# A nanobody against an Actinomycetes antibiotic biosynthesis monooxygenase

Target monooxygenase: MSVVVVATLTPQPGKLQQILDAFALVAPKVHDEPGCELYAAHRSANHVVIIERWSEAADLAAHAAGTPMTQLNALLRGLQSEPTDVTVLENVPFGDPLKGTIQ

Starting nanobody, numbered sequentially: EVQLVESGGGLVQAGESLRLSCAASGSISNFFMLGWYRQPPGKQREGVAAIFIDDFPEYAESVKGRFAISKANAKNTVYLQMNSLRPEDTAVYYCKVIRQSQNYWGQGTQVTVSS

The two are predicted to dock like this:
């Protein structure tokens, strides 16, 4: 069963672009990990939000312990004003199967 | 299903210490994330401290150097040591665990720091 993750990063003042730069470096490596179906960075005025989909819970666990995530954590050190907020989700597709599912 | 029960909150004076505990009804050895959040009066809940699967603790800037998160896998318990408490640390503190693609929250424990 696929797993959706929403990770929200809260930058220290003036650090949003450095967080984005870290994801620009690491995201291609995450895309190559087994079971990565989506790993997509988004921004708002004061947050960076990563929306993820993994083919199963074991793939998410391997990602969390994997080399790309270790590299990302090192790049993010000192850039956030609070811990990364992580929520795991199951998609509940209402209506159209394509529009009710994250691409 | 995992149930989480926080304890150790209370009323203290600024500069004092408290240790919060979060007892889990199941194993925490295979967690994705263990963490503490707080909700100050009239404000949104905010992240305080977290340990992810790499066992590296992360802290909110406002508590770094004063708070320490730890875990005791044998006791299925997560701790938050809170030193040098300030009035702005007043909040309901919540434990959160992510395990096997599920989010679990405790019911919260009140911490009040008087000046």
């Amino acid at each position: 069963m696929s797993v959706v993750v929403v990770a929200t990063l809260t930058p220290q003042p003036g650090k949003l672009q450095q967080i984005l730069d870290a994801f620009a470096l690491v995201a291609p490596k995450v895309h190559d990990e087994p079971g990565c179906e989506l790993y997509a960075a988004h921004r708002s005025a004061n947050h960076v939000v990563i929306i993820e989909r993994w083919s199963e819970a074991a793939d998410l666990a391997a990602h969390a312990a994997g080399t790309p995530m270790t590299q990302l954590n090192a790049l993010l050190r000192g850039l956030q004003s609070e811990p990364t907020d992580v929520t795991v989700l199951e998609n509940v597709p209402f209506g159209d199967p394509l529009k009710g599912t994250i691409q | 299903e995992v149930q989480l029960v926080e304890s150790g909150g209370g009323l203290v004076q600024a500069g004092e210490s408290l240790r919060l505990s979060c007892a889990a009804s199941g194993s925490i050895s295979n967690f994705f994330m263990l963490g503490w959040y707080r909700q100050p009066p009239g404000k949104q809940r905010e992240g305080v401290a977290a340990i992810f699967i790499d066992d590296f603790p992360e802290y909110a800037e406002s508590v770094k150097g004063r708070f320490a998160i730890s875990k005791a896998n044998a006791k299925n318990t997560v701790y938050l040591q809170m030193n040098s408490l300030r009035p702005e640390d007043t909040a309901v503190y919540y434990c959160k665990v992510i395990r096997q693609s599920q989010n679990y929250w405790g019911q919260g424990t009140q911490v009040t720091v008087s000046s």

Every structure and binding effect described here is a computational prediction, not a measurement.

## CDR contacts along the target's strand

The mutant p.Phe32Leu/p.Ile98Met is a far poorer predicted binder than the starting nanobody, which remains the parent sequence. In CDR1, Leu32 keeps the phenylalanine's contact with target Leu60 and adds Ala61. In CDR3, Met98 still lies against target Val86 and Val88 and adds Thr87, while binder Lys96 gains a salt bridge to target Asp85. These added contacts do not explain the loss.

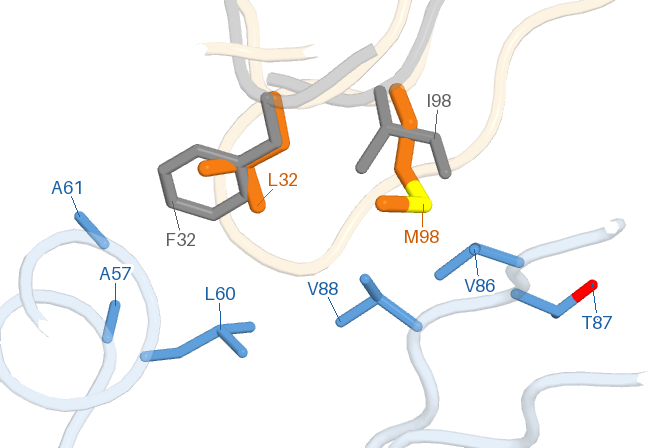
p.Phe32Leu/p.Ile98Met, with old side chains gray, new ones orange, and target residues including Leu60, Val86 and Val88 blue. Each close-up shows one of several predicted models, with close polar atoms joined by dashes; the discussion ignores those that don't recur across predictions.

The pair p.Glu58Leu/p.Lys96His is predicted to impair binding severely. In the parent sequence, Glu58 rests on target Pro83 and hydrogen-bonds to the Thr84 backbone, and binder Lys96 bonds to the backbone of target Val86. The mutant cannot be placed reliably. Leucine lacks a polar side chain and histidine lacks lysine's reach, so either could be responsible.

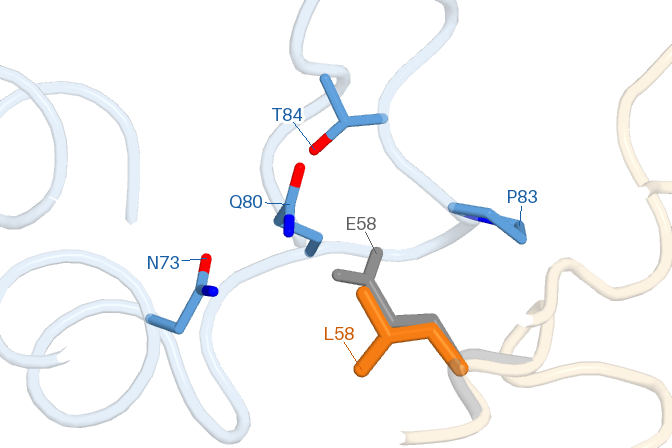
p.Glu58Leu, overlaid on the parent's pose beside target Pro83 and Thr84.

With p.Phe32Tyr/p.Asp54Glu/p.Glu58Arg/p.Asn103His, the nanobody is far inferior by the score. No dependable model of the complex emerges. The substitutions reverse the charge at 58 and alter the side chains that hydrogen-bond to target Asn73 (from Asp54) and the target's Val88 backbone (from Asn103), but their effects cannot be separated.

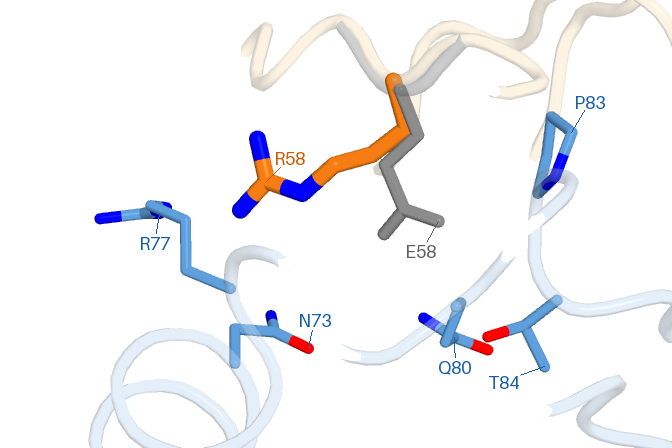
p.Glu58Arg, superimposed on the parent's pose near target Arg77, Pro83 and Thr84.

On its own, p.Ile98Asp makes a much poorer predicted binder. Asp98 trades packing against target Val86 and Val88 for a hydrogen bond to the Val88 backbone, and contacts with target Asn73, Arg77 and Gln12 are lost elsewhere. Binder residues 32 and 33 pick up some packing, but probably too little to offset placing a charge against the valines.

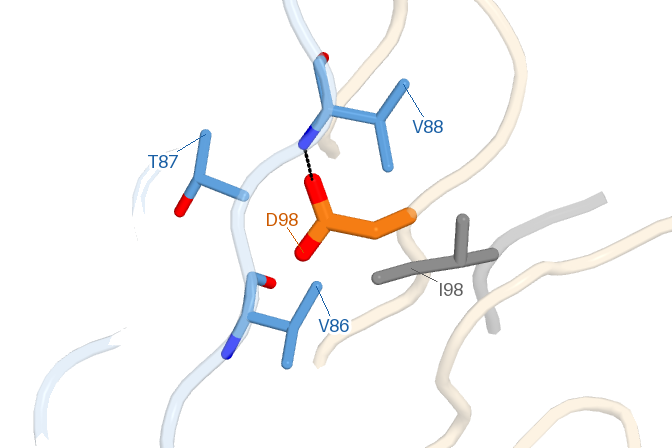
p.Ile98Asp beside target Val86, Thr87 and Val88.

Predicted binding is greatly impaired by p.Phe52Ile/p.Asn103Leu. Binder Phe52 normally covers target Thr84 and Val86, whereas the mutant's placement is uncertain. Leucine cannot reproduce Asn103's side-chain bond to the target's Val88 backbone, a plausible cost, though losing the ring may also matter.

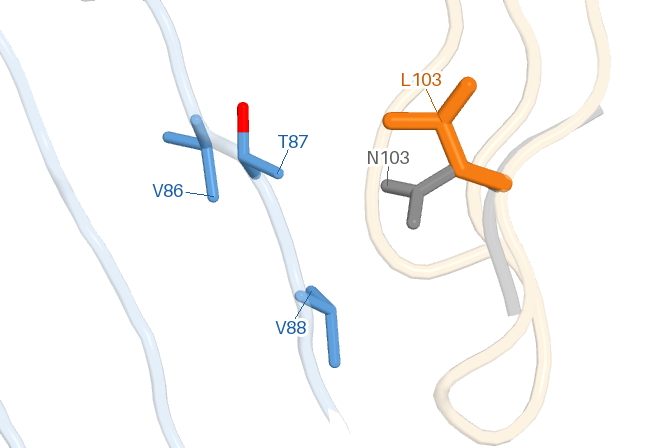
p.Asn103Leu alongside target Val86, Thr87 and Val88.

The mutant p.Asp54Leu/p.Glu58Val is far inferior by the score. Hydrocarbon replaces the CDR2 carboxylates that bond to target Asn73 and Thr84, and no convincing binding mode remains. Leaving those polar groups without partners may contribute.

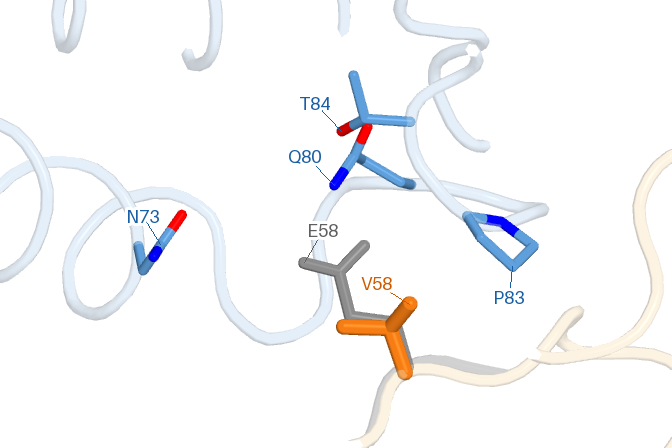
p.Glu58Val, laid onto the parent's pose near target Pro83 and Thr84.

## The loops between strand and helices

The combination p.Met33Arg/p.Asp54Asn is a better predicted binder and becomes the parent sequence. Met33 has no steady partner, whereas Arg33 hydrogen-bonds to the target's Thr84 backbone and lies against Thr84 and Val86, which binder Phe52 leaves for target Met69. Asn54 gives up the bond to target Asn73 and only grazes Ala64 and Thr70. Either the change at 33 or the removal of an acid at 54 could account for the gain.

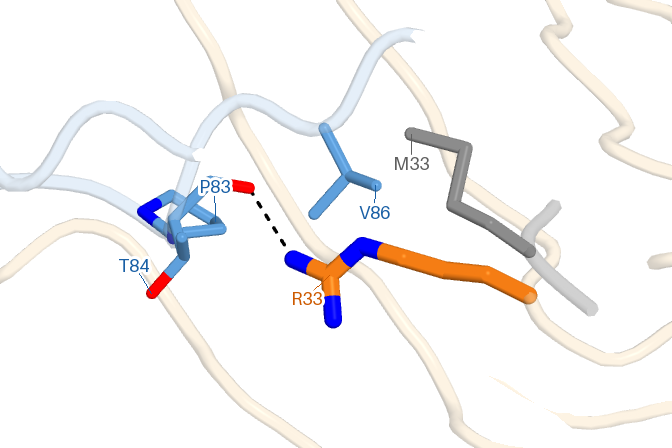
p.Met33Arg with target Pro83, Thr84 and Val86.

Adding p.Phe32Leu/p.Asp55Gly/p.Phe56Asn/p.Gln100Gly is predicted to improve binding, and all four substitutions carry forward. Leu32 sits on target Leu60 and Ala61, where phenylalanine spanned Leu60, Ala64 and Val86. Binder residue 56 loses its packing on target Asn73, while 55 has no stable contact and 100 only marginal ones, before or after. The glycines may ease the loops into place, but no substitution can be credited individually. Leu32 has now appeared in both a loss and a gain.

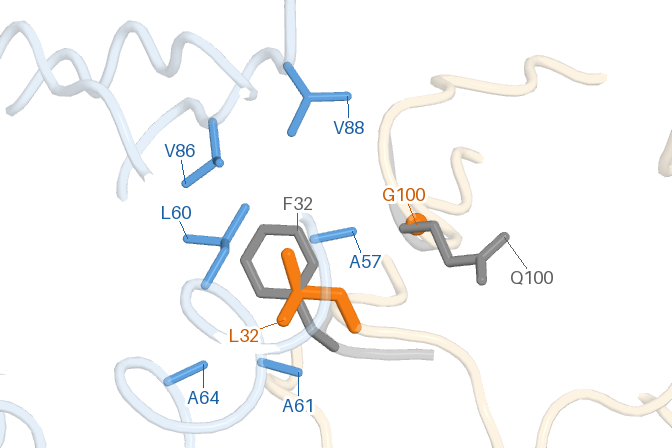
p.Phe32Leu/p.Gln100Gly near target Ala57, Leu60, Ala61 and Val88.

The substitution p.Gln102Thr leaves predicted binding about the same and is not retained. Both side chains merely brush target Val88, consistent with a peripheral position.

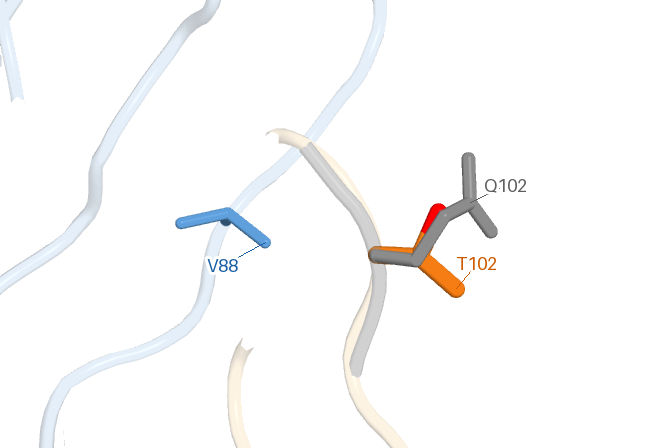
p.Gln102Thr next to target Val88.

The mutant p.Pro57Ile is superior by the score and becomes the parent sequence. Neither residue holds a contact with the target, but the neighbours respond. Binder Ile53 regains packing on target Ala64 and Ala65, and binder Asn54 bonds to target Asn73. Meanwhile, binder Phe52 comes off target Ala64 and Met69, and binder Glu61 loses its bond to target Gln12. Removing proline's backbone constraint probably lets CDR2 settle better against the helices.

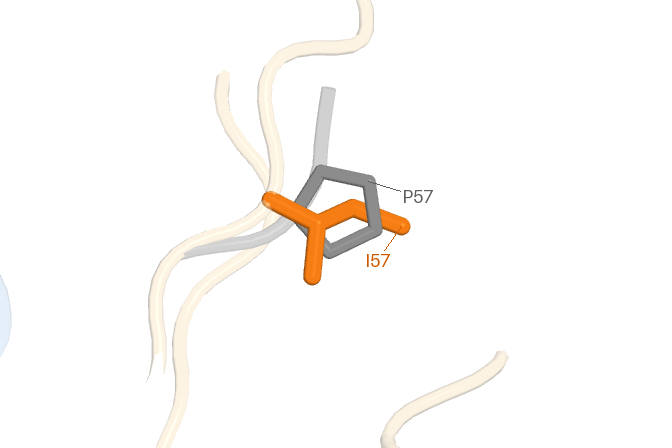
p.Pro57Ile, with no target residue near enough to draw.

## CDR3 and the neighbouring CDR1

Introducing p.Asn56Val/p.Ile98Glu/p.Gly100Asp/p.Gln102Thr gives a far poorer predicted binder. Val56 keeps the packing that Asn56 now makes on target Asn73, and binder positions 100 and 102 stay marginal. Glu98, however, holds target Val86 but loses Val88. Given the earlier aspartate result, an acid at 98 is the likeliest culprit, although it is not isolated here.

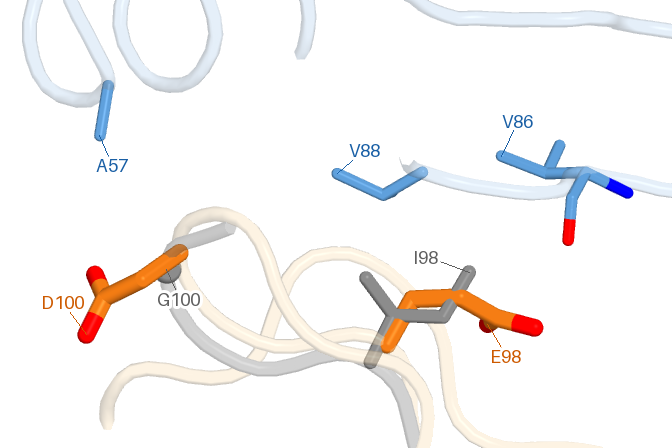
p.Ile98Glu/p.Gly100Asp near target Ala57, Val86 and Val88.

The single substitution p.Lys96Tyr is predicted to impair binding. Tyrosine preserves the hydrogen bond to the target's Val86 backbone, so the contacts offer no clear explanation. Lysine's flexibility, or its positive charge near target Asp85, may suit the site better.

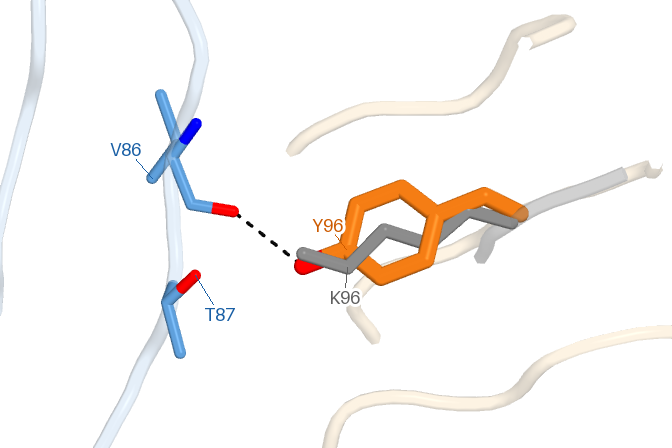
p.Lys96Tyr against target Val86 and Thr87.

By the score, p.Arg33Ala/p.Asn56Tyr/p.Gly100Thr/p.Asn103Ser is inferior to the parent sequence. Ala33 loses arginine's contacts with target Thr84 and Val86, and binder Ser103 keeps the bond to target Val88 without the packing. Tyr56 adds a bond to the target's Asn73 backbone, and Thr100 settles on target Ala57 and Ala61. These gains apparently fail to compensate, though the source of the loss is unresolved.

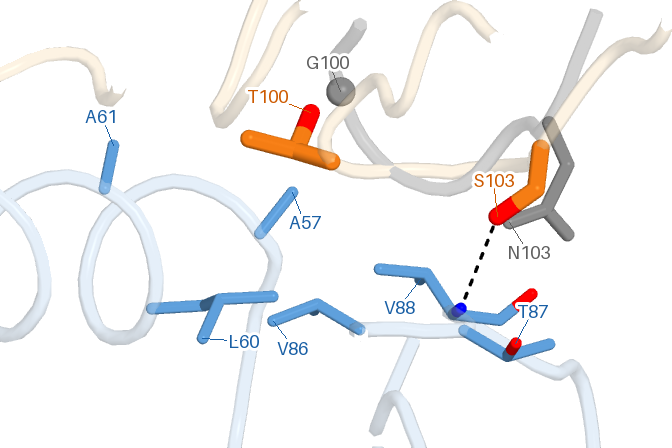
p.Gly100Thr/p.Asn103Ser with target Ala57, Ala61 and Val88.

Taken alone, p.Arg33Ala is about equal by the score, and the parent sequence keeps arginine. The contacts with target Thr84 and Val86 again vanish, while binder Asn103 gains packing on target Thr87. Arginine's contacts thus look dispensable here, so their removal alone does not explain the preceding loss, and they may not explain the earlier gain either.

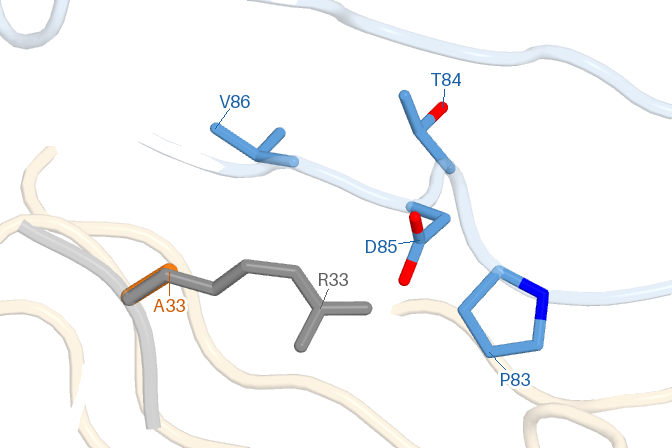
p.Arg33Ala facing target Thr84, Asp85 and Val86.

Predicted binding hardly changes with p.Ser101Asp, which is not adopted. Aspartate touches target Val3 just as serine does, so CDR3 appears to accept an acid here more readily than at 98.

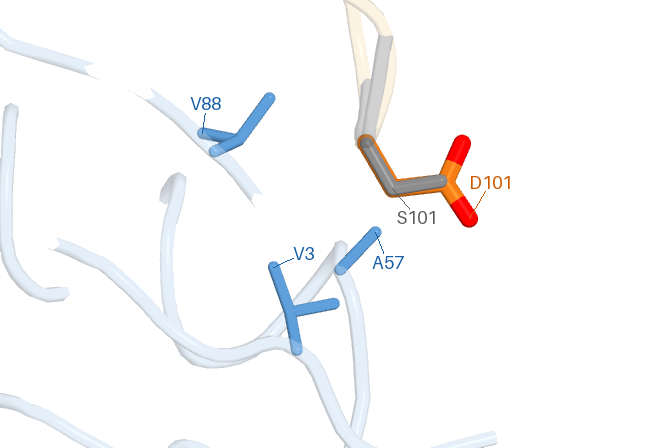
p.Ser101Asp near target Val3, Ala57 and Val88.

## CDR2 from the target's loop to its helices

The mutant p.Tyr59Ser is a comparable predicted binder, and the parent sequence stands. Tyrosine only skims target Glu82 and Pro83, and serine still skims Pro83, so the ring seems to contribute little.

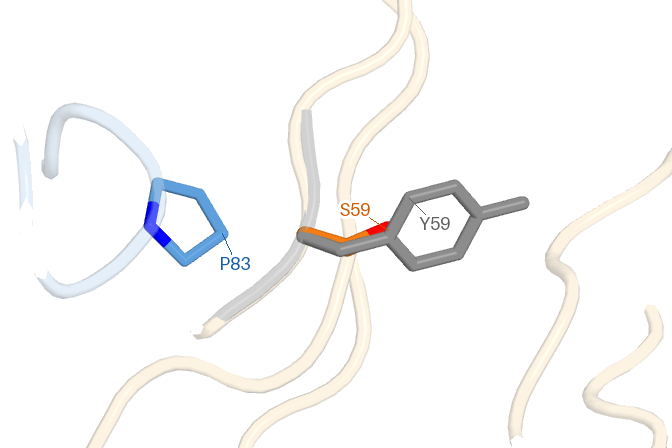
p.Tyr59Ser beside target Pro83.

Together, p.Glu58Thr/p.Lys96Arg/p.Gly100Leu/p.Asn103Gln are predicted to impair binding sharply. The side chains bonding to the target backbone at Thr84, Val86 and Val88 all change, and the complex cannot be modelled with confidence. Arginine and glutamine preserve the original chemistry but may misplace it, and the substitutions at 58 and 100 could equally be responsible.

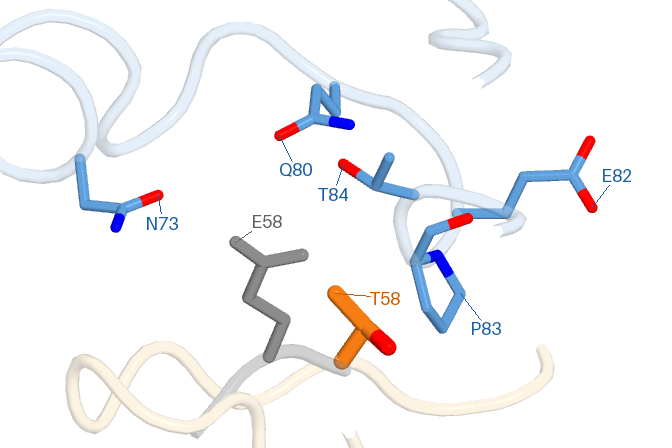
p.Glu58Thr near target Glu82, Pro83 and Thr84.

With p.Glu58Asp, predicted binding is essentially unchanged, and glutamate stays. The shorter acid still rests on target Pro83 but loses its hydrogen bonds to Thr84, so those bonds appear expendable. Every mutant lacking an acid at 58 fares far worse, which suggests that charge matters, although each carries other substitutions too.

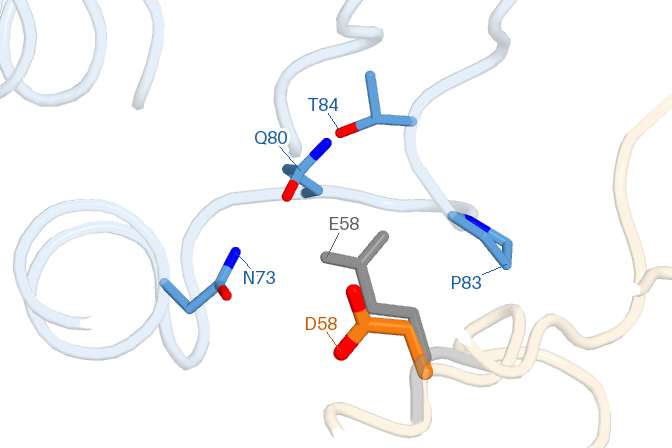
p.Glu58Asp alongside target Pro83 and Thr84.

The pair p.Phe52Ser/p.Asn54Met yields a much poorer predicted binder. Its position on the target is unresolved. In the parent sequence, Asn54 lies against target Ala65 and bonds to Asn73, a polar role that methionine is ill suited to fill. Binder Phe52 now scarcely reaches target Thr84 and Val86, but its ring might support the shape of CDR2.

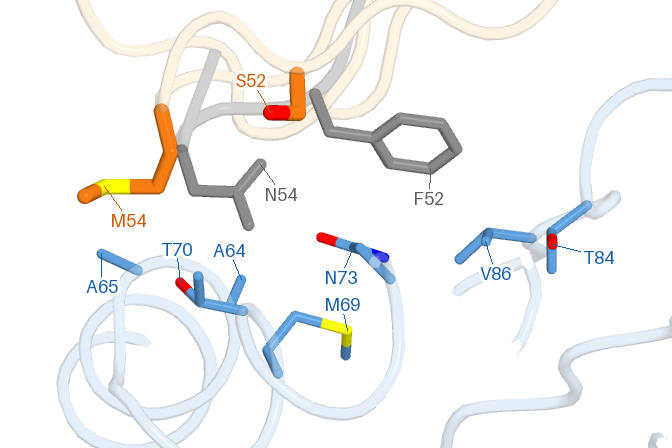
p.Phe52Ser/p.Asn54Met, overlaid on the parent's pose near target Ala65, Asn73, Thr84 and Val86.

## The interface as a whole

The best design carries p.Phe32Leu/p.Met33Arg/p.Asp54Asn/p.Asp55Gly/p.Phe56Asn/p.Pro57Ile/p.Gln100Gly. It is a far better predicted binder than the starting nanobody, with a confidently modelled interface.

Final sequence: EVQLVESGGGLVQAGESLRLSCAASGSISNFLRLGWYRQPPGKQREGVAAIFINGNIEYAESVKGRFAISKANAKNTVYLQMNSLRPEDTAVYYCKVIRGSQNYWGQGTQVTVSS

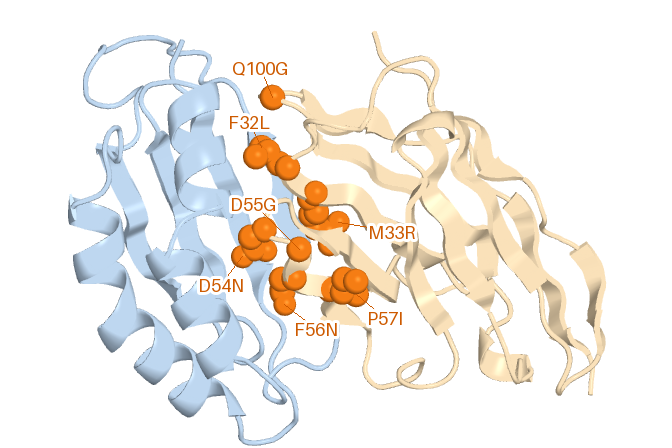
The final complex, with the target pale blue, the binder pale orange, and side chains that differ from the start as orange spheres.

The predictions favor a binder that satisfies both the backbone and the side chains of the target's Asp85–Val88 strand. That means hydrophobic Ile98 over the valines, Lys96 and Asn103 bonding to the backbone, and probably an acid at 58 beside target Pro83. Framework residues Tyr37, Gly47, Ala60 and Glu61 also engage the target, but are never varied.

Against the helices, the favored arrangement has aliphatic Leu32 and Ile53 on the target's leucine and alanines, neutral polar Asn54 at target Asn73, and isoleucine in place of proline at 57. Binder positions 33, 59, 101 and 102 each tolerate the single substitution tried. The predictions argue against an acid at 98 or tyrosine at 96 and, less certainly, against replacing Phe52, making 54 hydrophobic, or changing several backbone-binding side chains at once.